Researcher: The target is a Trm112 family protein from the TACK group.

Target sequence: MKYRLVDKLACPMCKHFPLQLIVIERTEYPERTLEEEKPLCELYCGYLGRDIGEDKNMPCEKCVKYEVKEGVLFCKNCGRWYPIIDEIAILLPDDLRKEKEDLAFLNKYKDKLPEEIVFEGKPFSLRKQS

Starting binder: NKKLEERFAISIAIGASYLGDKIDDKVFKYLDNLLKENPDDSVKNGIEMIVAYYFEKDKFSKKQKEKIMKLLKKYGFDTKKFDKKADEFKKLI

The two are predicted to dock like this:
Amino acid sequence: MKYRLVDKLACPMCKHFPLQLIVIERTEYPERTLEEEKPLCELYCGYLGRDIGEDKNMPCEKCVKYEVKEGVLFCKNCGRWYPIIDEIAILLPDDLRKEKEDLAFLNKYKDKLPEEIVFEGKPFSLRKQS
Amino acid sequence: NKKLEERFAISIAIGASYLGDKIDDKVFKYLDNLLKENPDDSVKNGIEMIVAYYFEKDKFSKKQKEKIMKLLKKYGFDTKKFDKKADEFKKLI
């Protein structure tokens, strides 16, 4: 997943923008160069994790050299999380999510993700249930 | 806000395209409701870019392609420019 995609995403459940990007693993492509006028993004820089204000001097030359391989897109409005697996963002609404796959992902990365996501995230979390 | 609705539509279409050959009637109902409730050209543009790209990548079965094409015809999508729309999406991903 390219960092610039974050600027084009809203939560598929509550329409909140921006989604918070949490990078677990990224792949570097040093040969990639910036081929468009910067800033590449309109409203939000997924690479820096901040809004694009009046200062348009974003590090797009560095940004384009990476792809997020493993990570999470997190909605701070509704508490939903969406995995990034093998460079693919999996932006499924609740009724299309699969609990076993989601819990497996959280177990794999529980030491690299905030507790807010791992134990309190929606639709599925590792929070112990009675 | 047209730009927020476009972002929402892009996110839904990425999720649907990820399912590929696992897309079922729930997904098509979800897309149909989204298009029915959001007649804005920004929502249609977001869906076009992603559908065009994943048709180029052959992510869908023949049966699923037929259902998607039926949906696109229902809402008046112009498929003649799909190559150009797929190129726009490649810049994002």

The structures and binding effects discussed here, however plausible, are predictions rather than measurements.

Would Phe8→Tyr + Ser11→Ala + Ile93→Gln mature affinity? Binder Phe8 rests against target Pro12 and Lys15, Ser11 hydrogen-bonds to the backbone of target Ala10, and Ile93 meets target Leu5.

Modeller: No, predicted affinity erodes, so the starting binder remains the parent, the design we build on until another beats it. Tyr8 keeps the same partners, but Ala11 trades its hydrogen bond for contact with target Pro12, and Gln93 leaves target Leu5. Either loss could matter.

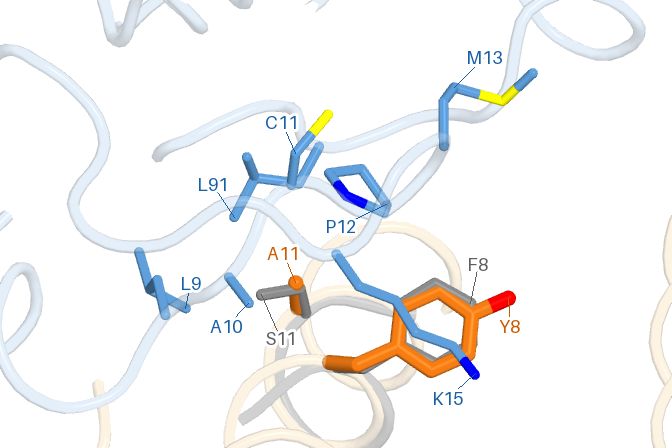
Phe8→Tyr and Ser11→Ala near target Ala10, Pro12 and Lys15, with old side chains gray, new ones orange and target residues blue. Here and below, any dashes link polar atoms that lie close in one sampled model; only those that persist from model to model count as bonds in the text.

Researcher: Up, down or flat: how does Ser11→Leu + Tyr30→Phe + Ile93→Leu affect binding? The original residues contact target Ala10, Pro93 and Leu5, respectively.

Modeller: Sharply down, by prediction. The binder cannot be placed reliably, so its new contacts are unknown. Leucine may be too bulky where serine approaches the target backbone.

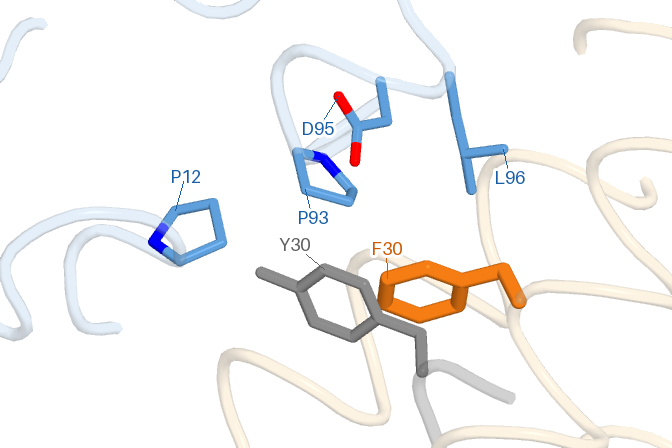
Tyr30→Phe near target Pro93, Asp95 and Leu96.

Researcher: How would Ile12→Ala + Tyr30→Arg + Leu92→Gly change the interaction? In the parent, these positions lie against target Pro12, Pro93 and Lys8, in that order.

Modeller: It is expected to weaken greatly. Arg30 gains a salt bridge to target Asp95, but Ala12 disengages, Gly92 only grazes the target, and the binder shifts. The new charge pair probably cannot repay the lost nonpolar packing.

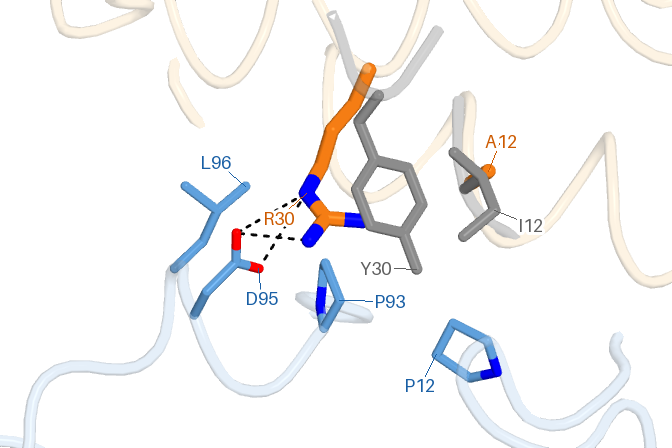
Tyr30→Arg and Ile12→Ala beside target Pro12, Pro93 and Asp95.

Researcher: Would Ile14→Leu + Met49→Asn + Lys85→Glu be affinity-maturing? Ile14 sits against target Leu5 and Leu91, while the other two have no lasting target contact.

Modeller: No, computed affinity falls. Leu14 only skims that hydrophobic patch, suggesting that isoleucine's branching fits it better. Asn49 and Glu85 stay off the interface, though they could affect the binder's fold.

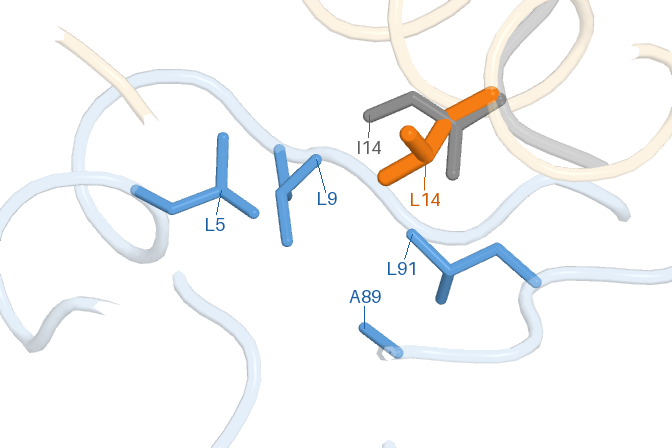
Ile14→Leu among target Leu5, Leu9, Ala89 and Leu91.

Researcher: Is binding up, down or flat with Leu4→Ile + Arg7→Val + Tyr30→Phe? Leu4 brushes target Phe17, and Tyr30 meets target Pro93. Arg7 forms salt bridges with target Asp7 and Glu42, hydrogen-bonds to that aspartate's backbone, and lies along target Lys8, Leu9, Ala10 and Phe17.

Modeller: Down, in the prediction. Ile4 settles against target Phe17, and Phe30 adds target Leu96. Val7 preserves arginine's packing but none of its polar bonds, which is the likely cost.

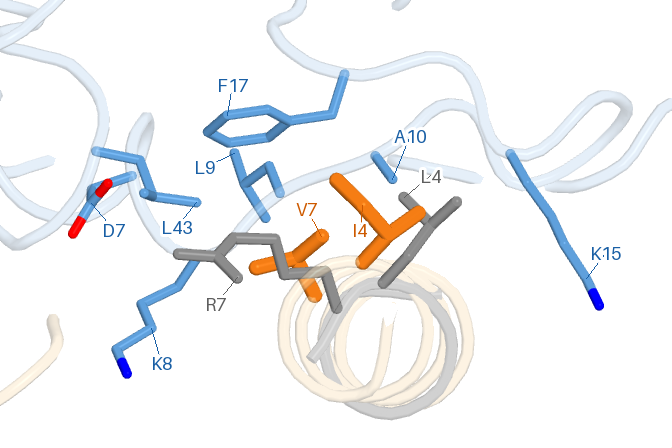
Arg7→Val and Leu4→Ile near target Asp7, Lys8 and Phe17.

Researcher: What would Leu19→Trp + Asn38→Glu + Lys91→Trp do to the interaction? Leu19 touches target Leu92, Asn38 grazes target Lys15, and Lys91 makes a backbone hydrogen bond to target Arg4.

Modeller: It is predicted to become much weaker. Trp19 finds no new partner, Glu38 makes no stable contact, and Trp91 lies against target Arg4 and Glu36 without the hydrogen bond. Binder Val27 also loses target Leu96, so the large rings may disturb the fit.

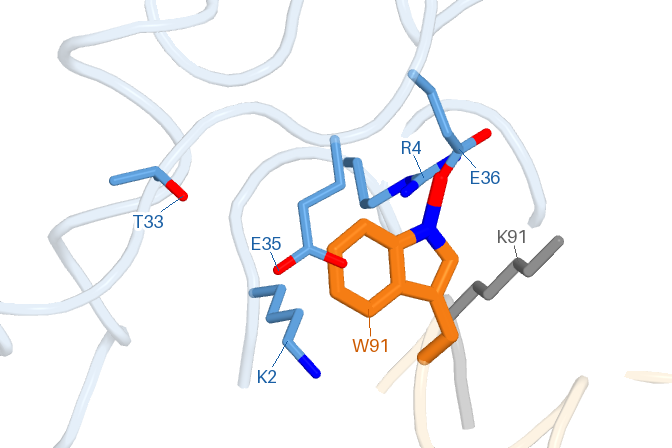
Lys91→Trp beside target Arg4 and Glu36.

Researcher: Does Ile10→Glu + Tyr18→His + Tyr30→Trp mature affinity? Ile10 lightly touches target Lys8 and Leu9, Tyr18 covers target Ile88 and Ile90, and Tyr30 meets target Pro93.

Modeller: No, modelled affinity erodes severely. Trp30 adds target Leu96, but His18 loses target Ile90, and Glu10 forms no salt bridge with target Lys8. Binder Ile14 also loses target Leu91. More polar side chains probably suit this hydrophobic surface poorly.

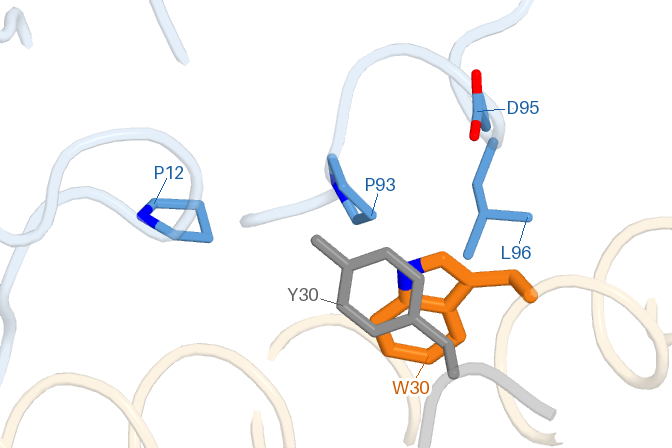
Tyr30→Trp near target Pro93 and Leu96.

Researcher: Up, down or flat for Ile14→Leu + Tyr18→Leu + Leu92→Asp? Ile14 contacts target Leu5 and Leu91, Tyr18 spans target Ile88 and Ile90, and binder Leu92 leans on target Lys8.

Modeller: Predicted binding is down. Asp92 pairs with the positive charges of target Arg4 and Lys8, but Leu14 sits loosely and Leu18 misses target Ile90. Salt bridges compete with water and may not offset the thinner hydrophobic packing.

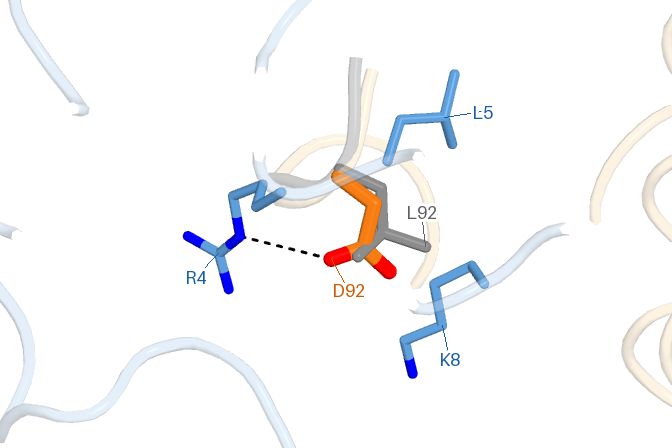
Leu92→Asp beside target Arg4, Leu5 and Lys8.

Researcher: How would Ser11→Ala + Gln64→Asp + Lys80→Ser change the interaction? Only Ser11 engages the target, through the backbone of its Ala10.

Modeller: It would weaken it, according to the prediction. Ala11 touches target Pro12 but has no hydroxyl for the hydrogen bond. That loss is a plausible cause, although the other mutations, still off the interface, make the binder more negative and could contribute.

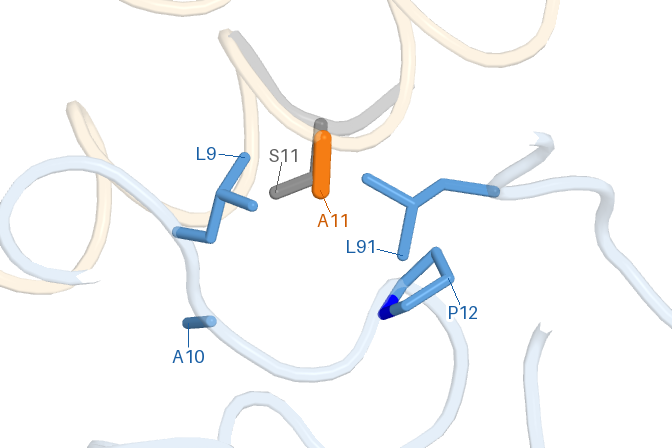
Ser11→Ala near target Ala10 and Pro12.

Researcher: Would Arg7→Asn + Lys91→Ile + Leu92→Gly count as affinity-maturing? Arg7 bridges target Asp7 and Glu42, Lys91's backbone bonds to target Arg4, and Leu92 contacts target Lys8.

Modeller: No, a large loss of affinity is predicted. Asn7 hydrogen-bonds to the target backbone at Asp7 and Leu9 but, being neutral, forms no salt bridges. Ile91 and Gly92 lose their former contacts, so both the first helix and the binder's far end probably loosen.

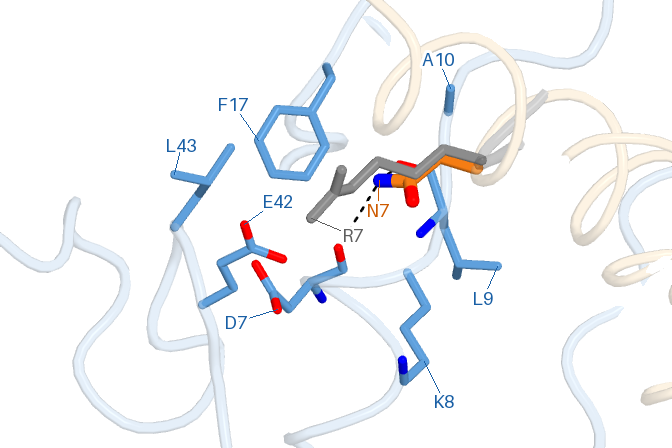
Arg7→Asn near target Asp7, Leu9 and Glu42.

Researcher: Does binding go up, go down or stay flat with Lys22→Gln + Lys26→Phe + Lys90→Arg? Lys22 has no regular partner, Lys26 touches target Leu96, and Lys90's backbone bonds to target Lys2.

Modeller: Down, as modelled. Gln22 brushes target Lys98 and Phe26 keeps target Leu96, but Arg90 loses the hydrogen bond and binder Tyr30 comes off target Pro93. Those losses may explain the decline.

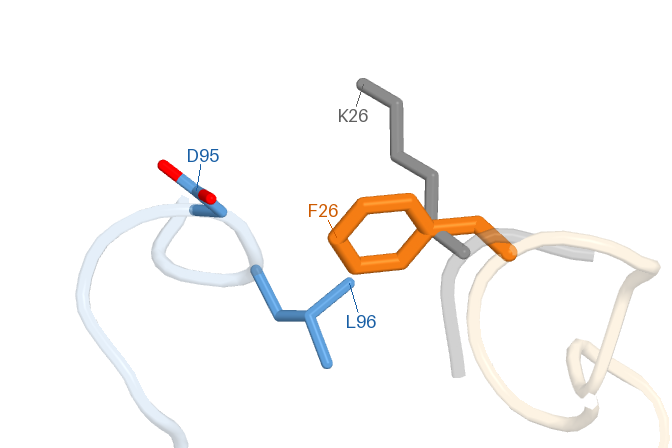
Lys26→Phe beside target Asp95 and Leu96.

Researcher: How would Arg7→Ile + Ile14→Thr + Tyr30→Phe alter the interaction? Arg7 pairs with target Asp7 and Glu42, Ile14 covers target Leu5 and Leu91, and Tyr30 touches target Pro93.

Modeller: It is expected to weaken it greatly. Phe30 again adds target Leu96, but Ile7 offers packing without polar bonds, and the smaller, polar Thr14 leaves the target leucines. Losing charge pairing and hydrophobic cover together likely compounds the damage.

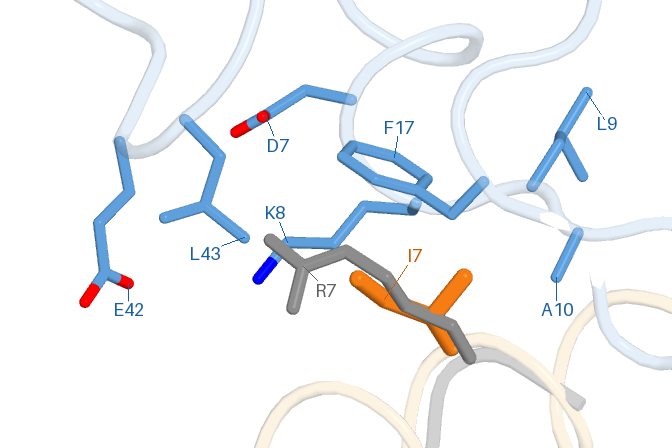
Arg7→Ile near target Asp7, Phe17 and Glu42.

Researcher: Is Arg7→Asp + Phe8→Glu + Tyr18→Leu affinity-maturing? Arg7 engages target Asp7 and Glu42, Phe8 meets target Pro12 and Lys15, and Tyr18 covers target Ile88 and Ile90.

Modeller: No, predicted affinity drops steeply, and the binder sits differently on the target. Binder Asp7 and Leu18 hold no lasting contact, while Glu8 just reaches target Lys8. The acidic target residues that paired with arginine probably repel aspartate.

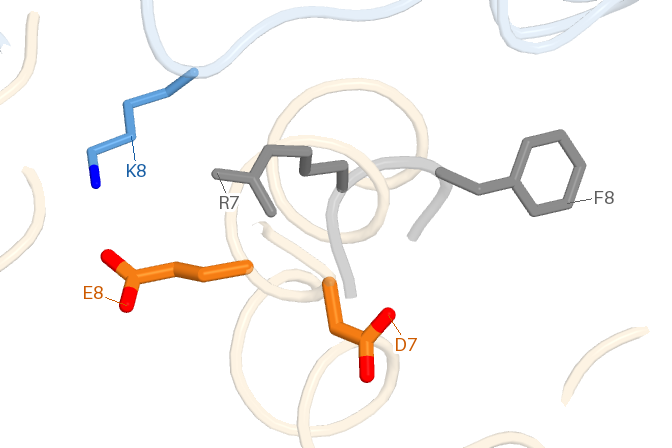
Arg7→Asp and Phe8→Glu near target Lys8, with the old binder overlaid on the new pose.

Researcher: Up, down or flat for Ile12→Phe + Tyr30→Trp + Leu92→Gly? The parent's residues meet target Pro12, Pro93 and Lys8, respectively.

Modeller: Computed binding is far down. Trp30 lies against target Pro93 and Asp95, but Phe12 leaves target Pro12 and Gly92 gives up target Lys8. Glycine removes the side chain and may fray the helix, though its share of the loss is not isolated.

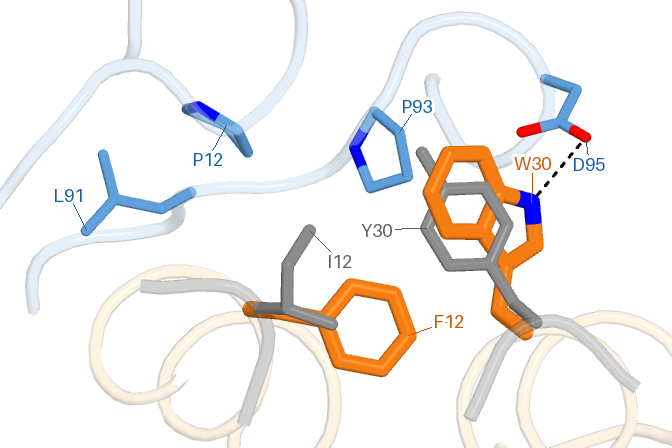
Tyr30→Trp and Ile12→Phe near target Pro12, Pro93 and Asp95.

Researcher: How would Glu5→Asp + Asp24→Asn + Asn38→His change the interaction? Glu5 lies against target Lys15 in a salt bridge, Asn38 grazes the same lysine, and Asp24 sits in a loop without a target partner.

Modeller: It is predicted to strengthen it, and this design becomes the parent. The shorter Asp5 keeps the salt bridge without the packing, His38 still grazes the lysine, and Asn24 stays unengaged. These contacts do not explain the gain.

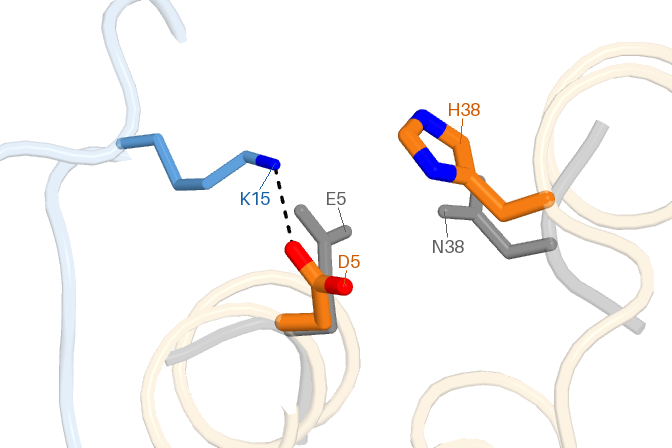
Glu5→Asp and Asn38→His beside target Lys15.

Researcher: Would Lys3→Arg + Asp5→Leu + Ser11→Asn mature affinity? Lys3 pairs with target Glu42, Asp5 with target Lys15, and Ser11 with the backbone of target Ala10.

Modeller: No, expected affinity erodes heavily, so the parent stays. Arg3 keeps its salt bridge, but Leu5 cannot. Asn11 retains the hydrogen bond and adds target Leu9 and Leu91, while binder Phe8 loses target Lys15 and Ile12 moves off target Pro12. Both the missing charge and crowding at position 11 may contribute.

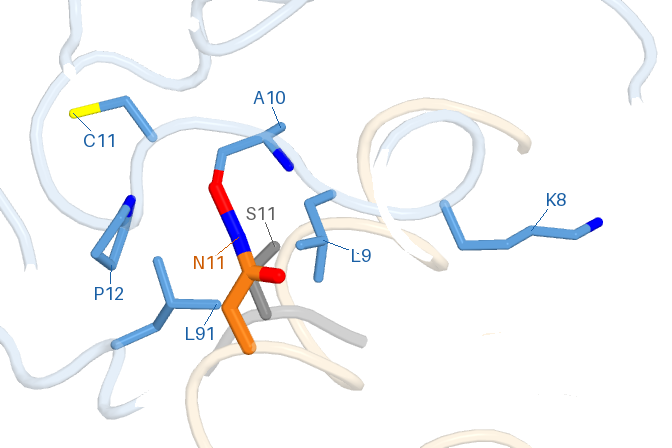
Ser11→Asn among target Leu9, Ala10 and Leu91.

Researcher: Is binding up, down or flat with Lys3→His + Arg7→Trp + Phe8→His? Lys3 and Arg7 share target Glu42, Arg7 also holds target Asp7, and Phe8 meets target Pro12 and Lys15.

Modeller: Down, by prediction. His8 adds a hydrogen bond to the backbone of target Pro12, and Trp7 packs broadly, but the salt bridges from positions 3 and 7 vanish. Bulk seems a poor substitute for positive charge here.

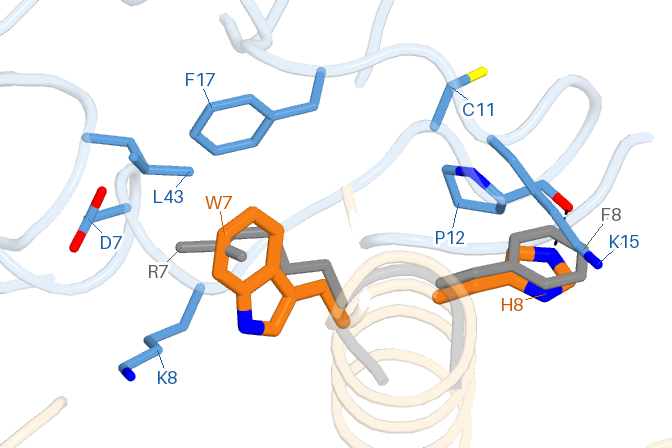
Arg7→Trp and Phe8→His near target Asp7, Pro12 and Phe17.

Researcher: What would Ala52→Gly + Gln64→Lys + Asp87→Glu do to the interaction? These sit in the binder's third, fourth and fifth helices, none in sustained contact with the target.

Modeller: It is predicted to strengthen it, making this the new parent. The new residues also stay off the interface. Binder Leu92 gains target Arg4 while Lys26 loses target Asp95, which offers no clear explanation. The effect may be indirect, through helix packing or overall charge.

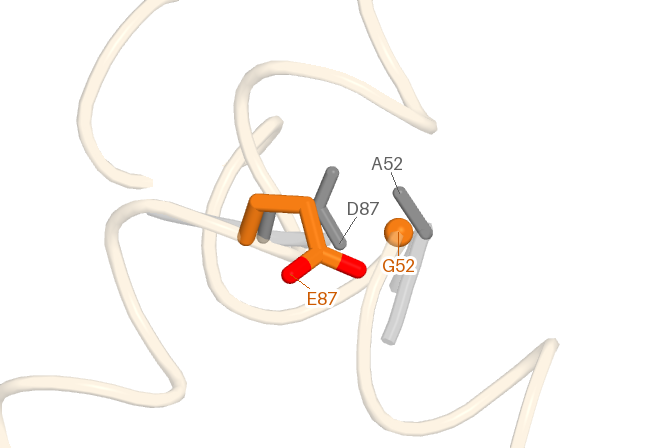
Ala52→Gly and Asp87→Glu, with no target residue close enough to show.

Researcher: Which design is best overall?

Modeller: That last one, which is predicted to bind better than the start. It carries Glu5→Asp + Asp24→Asn + Asn38→His + Ala52→Gly + Gln64→Lys + Asp87→Glu.

Final binder: NKKLDERFAISIAIGASYLGDKINDKVFKYLDNLLKEHPDDSVKNGIEMIVGYYFEKDKFSKKKKEKIMKLLKKYGFDTKKFDKKAEEFKKLI

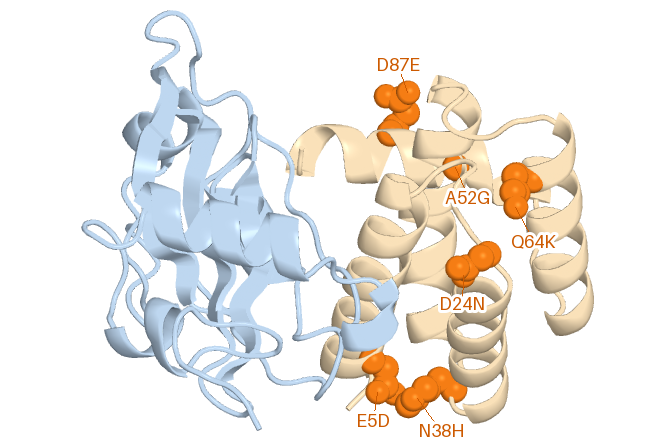
The final complex, with the target pale blue, the binder pale orange and side chains that differ from the start as orange spheres.

Researcher: What does this target want from a binder?

Modeller: The mutations came in groups, so preferences at single positions are inferences. The predictions favor a first helix with positive Lys3 and Arg7 facing target Glu42, the arginine also reaching target Asp7, and an acid at position 5 for target Lys15. Position 11 suits a small hydrogen-bonding serine against the backbone of target Ala10.

Around these, they favor well-fitted hydrophobic or aromatic side chains: Phe8 and Ile12 on target Pro12, Ile14 on target Leu91, Tyr18 across target Ile88 and Ile90, and Leu19 on target Leu92. In the second helix, Val27 and Tyr30 cover target Leu96 and Pro93. At the binder's end, the Lys91 backbone and the nonpolar Leu92 and Ile93 hold target Arg4, Lys8 and Leu5.

They disfavor removing or reversing the charge at position 7, shrinking Tyr18, reshaping Ile14, putting glycine at 92, and trading packing for new salt bridges. The designs they favor keep this core intact and vary the residues at its edge or beyond it.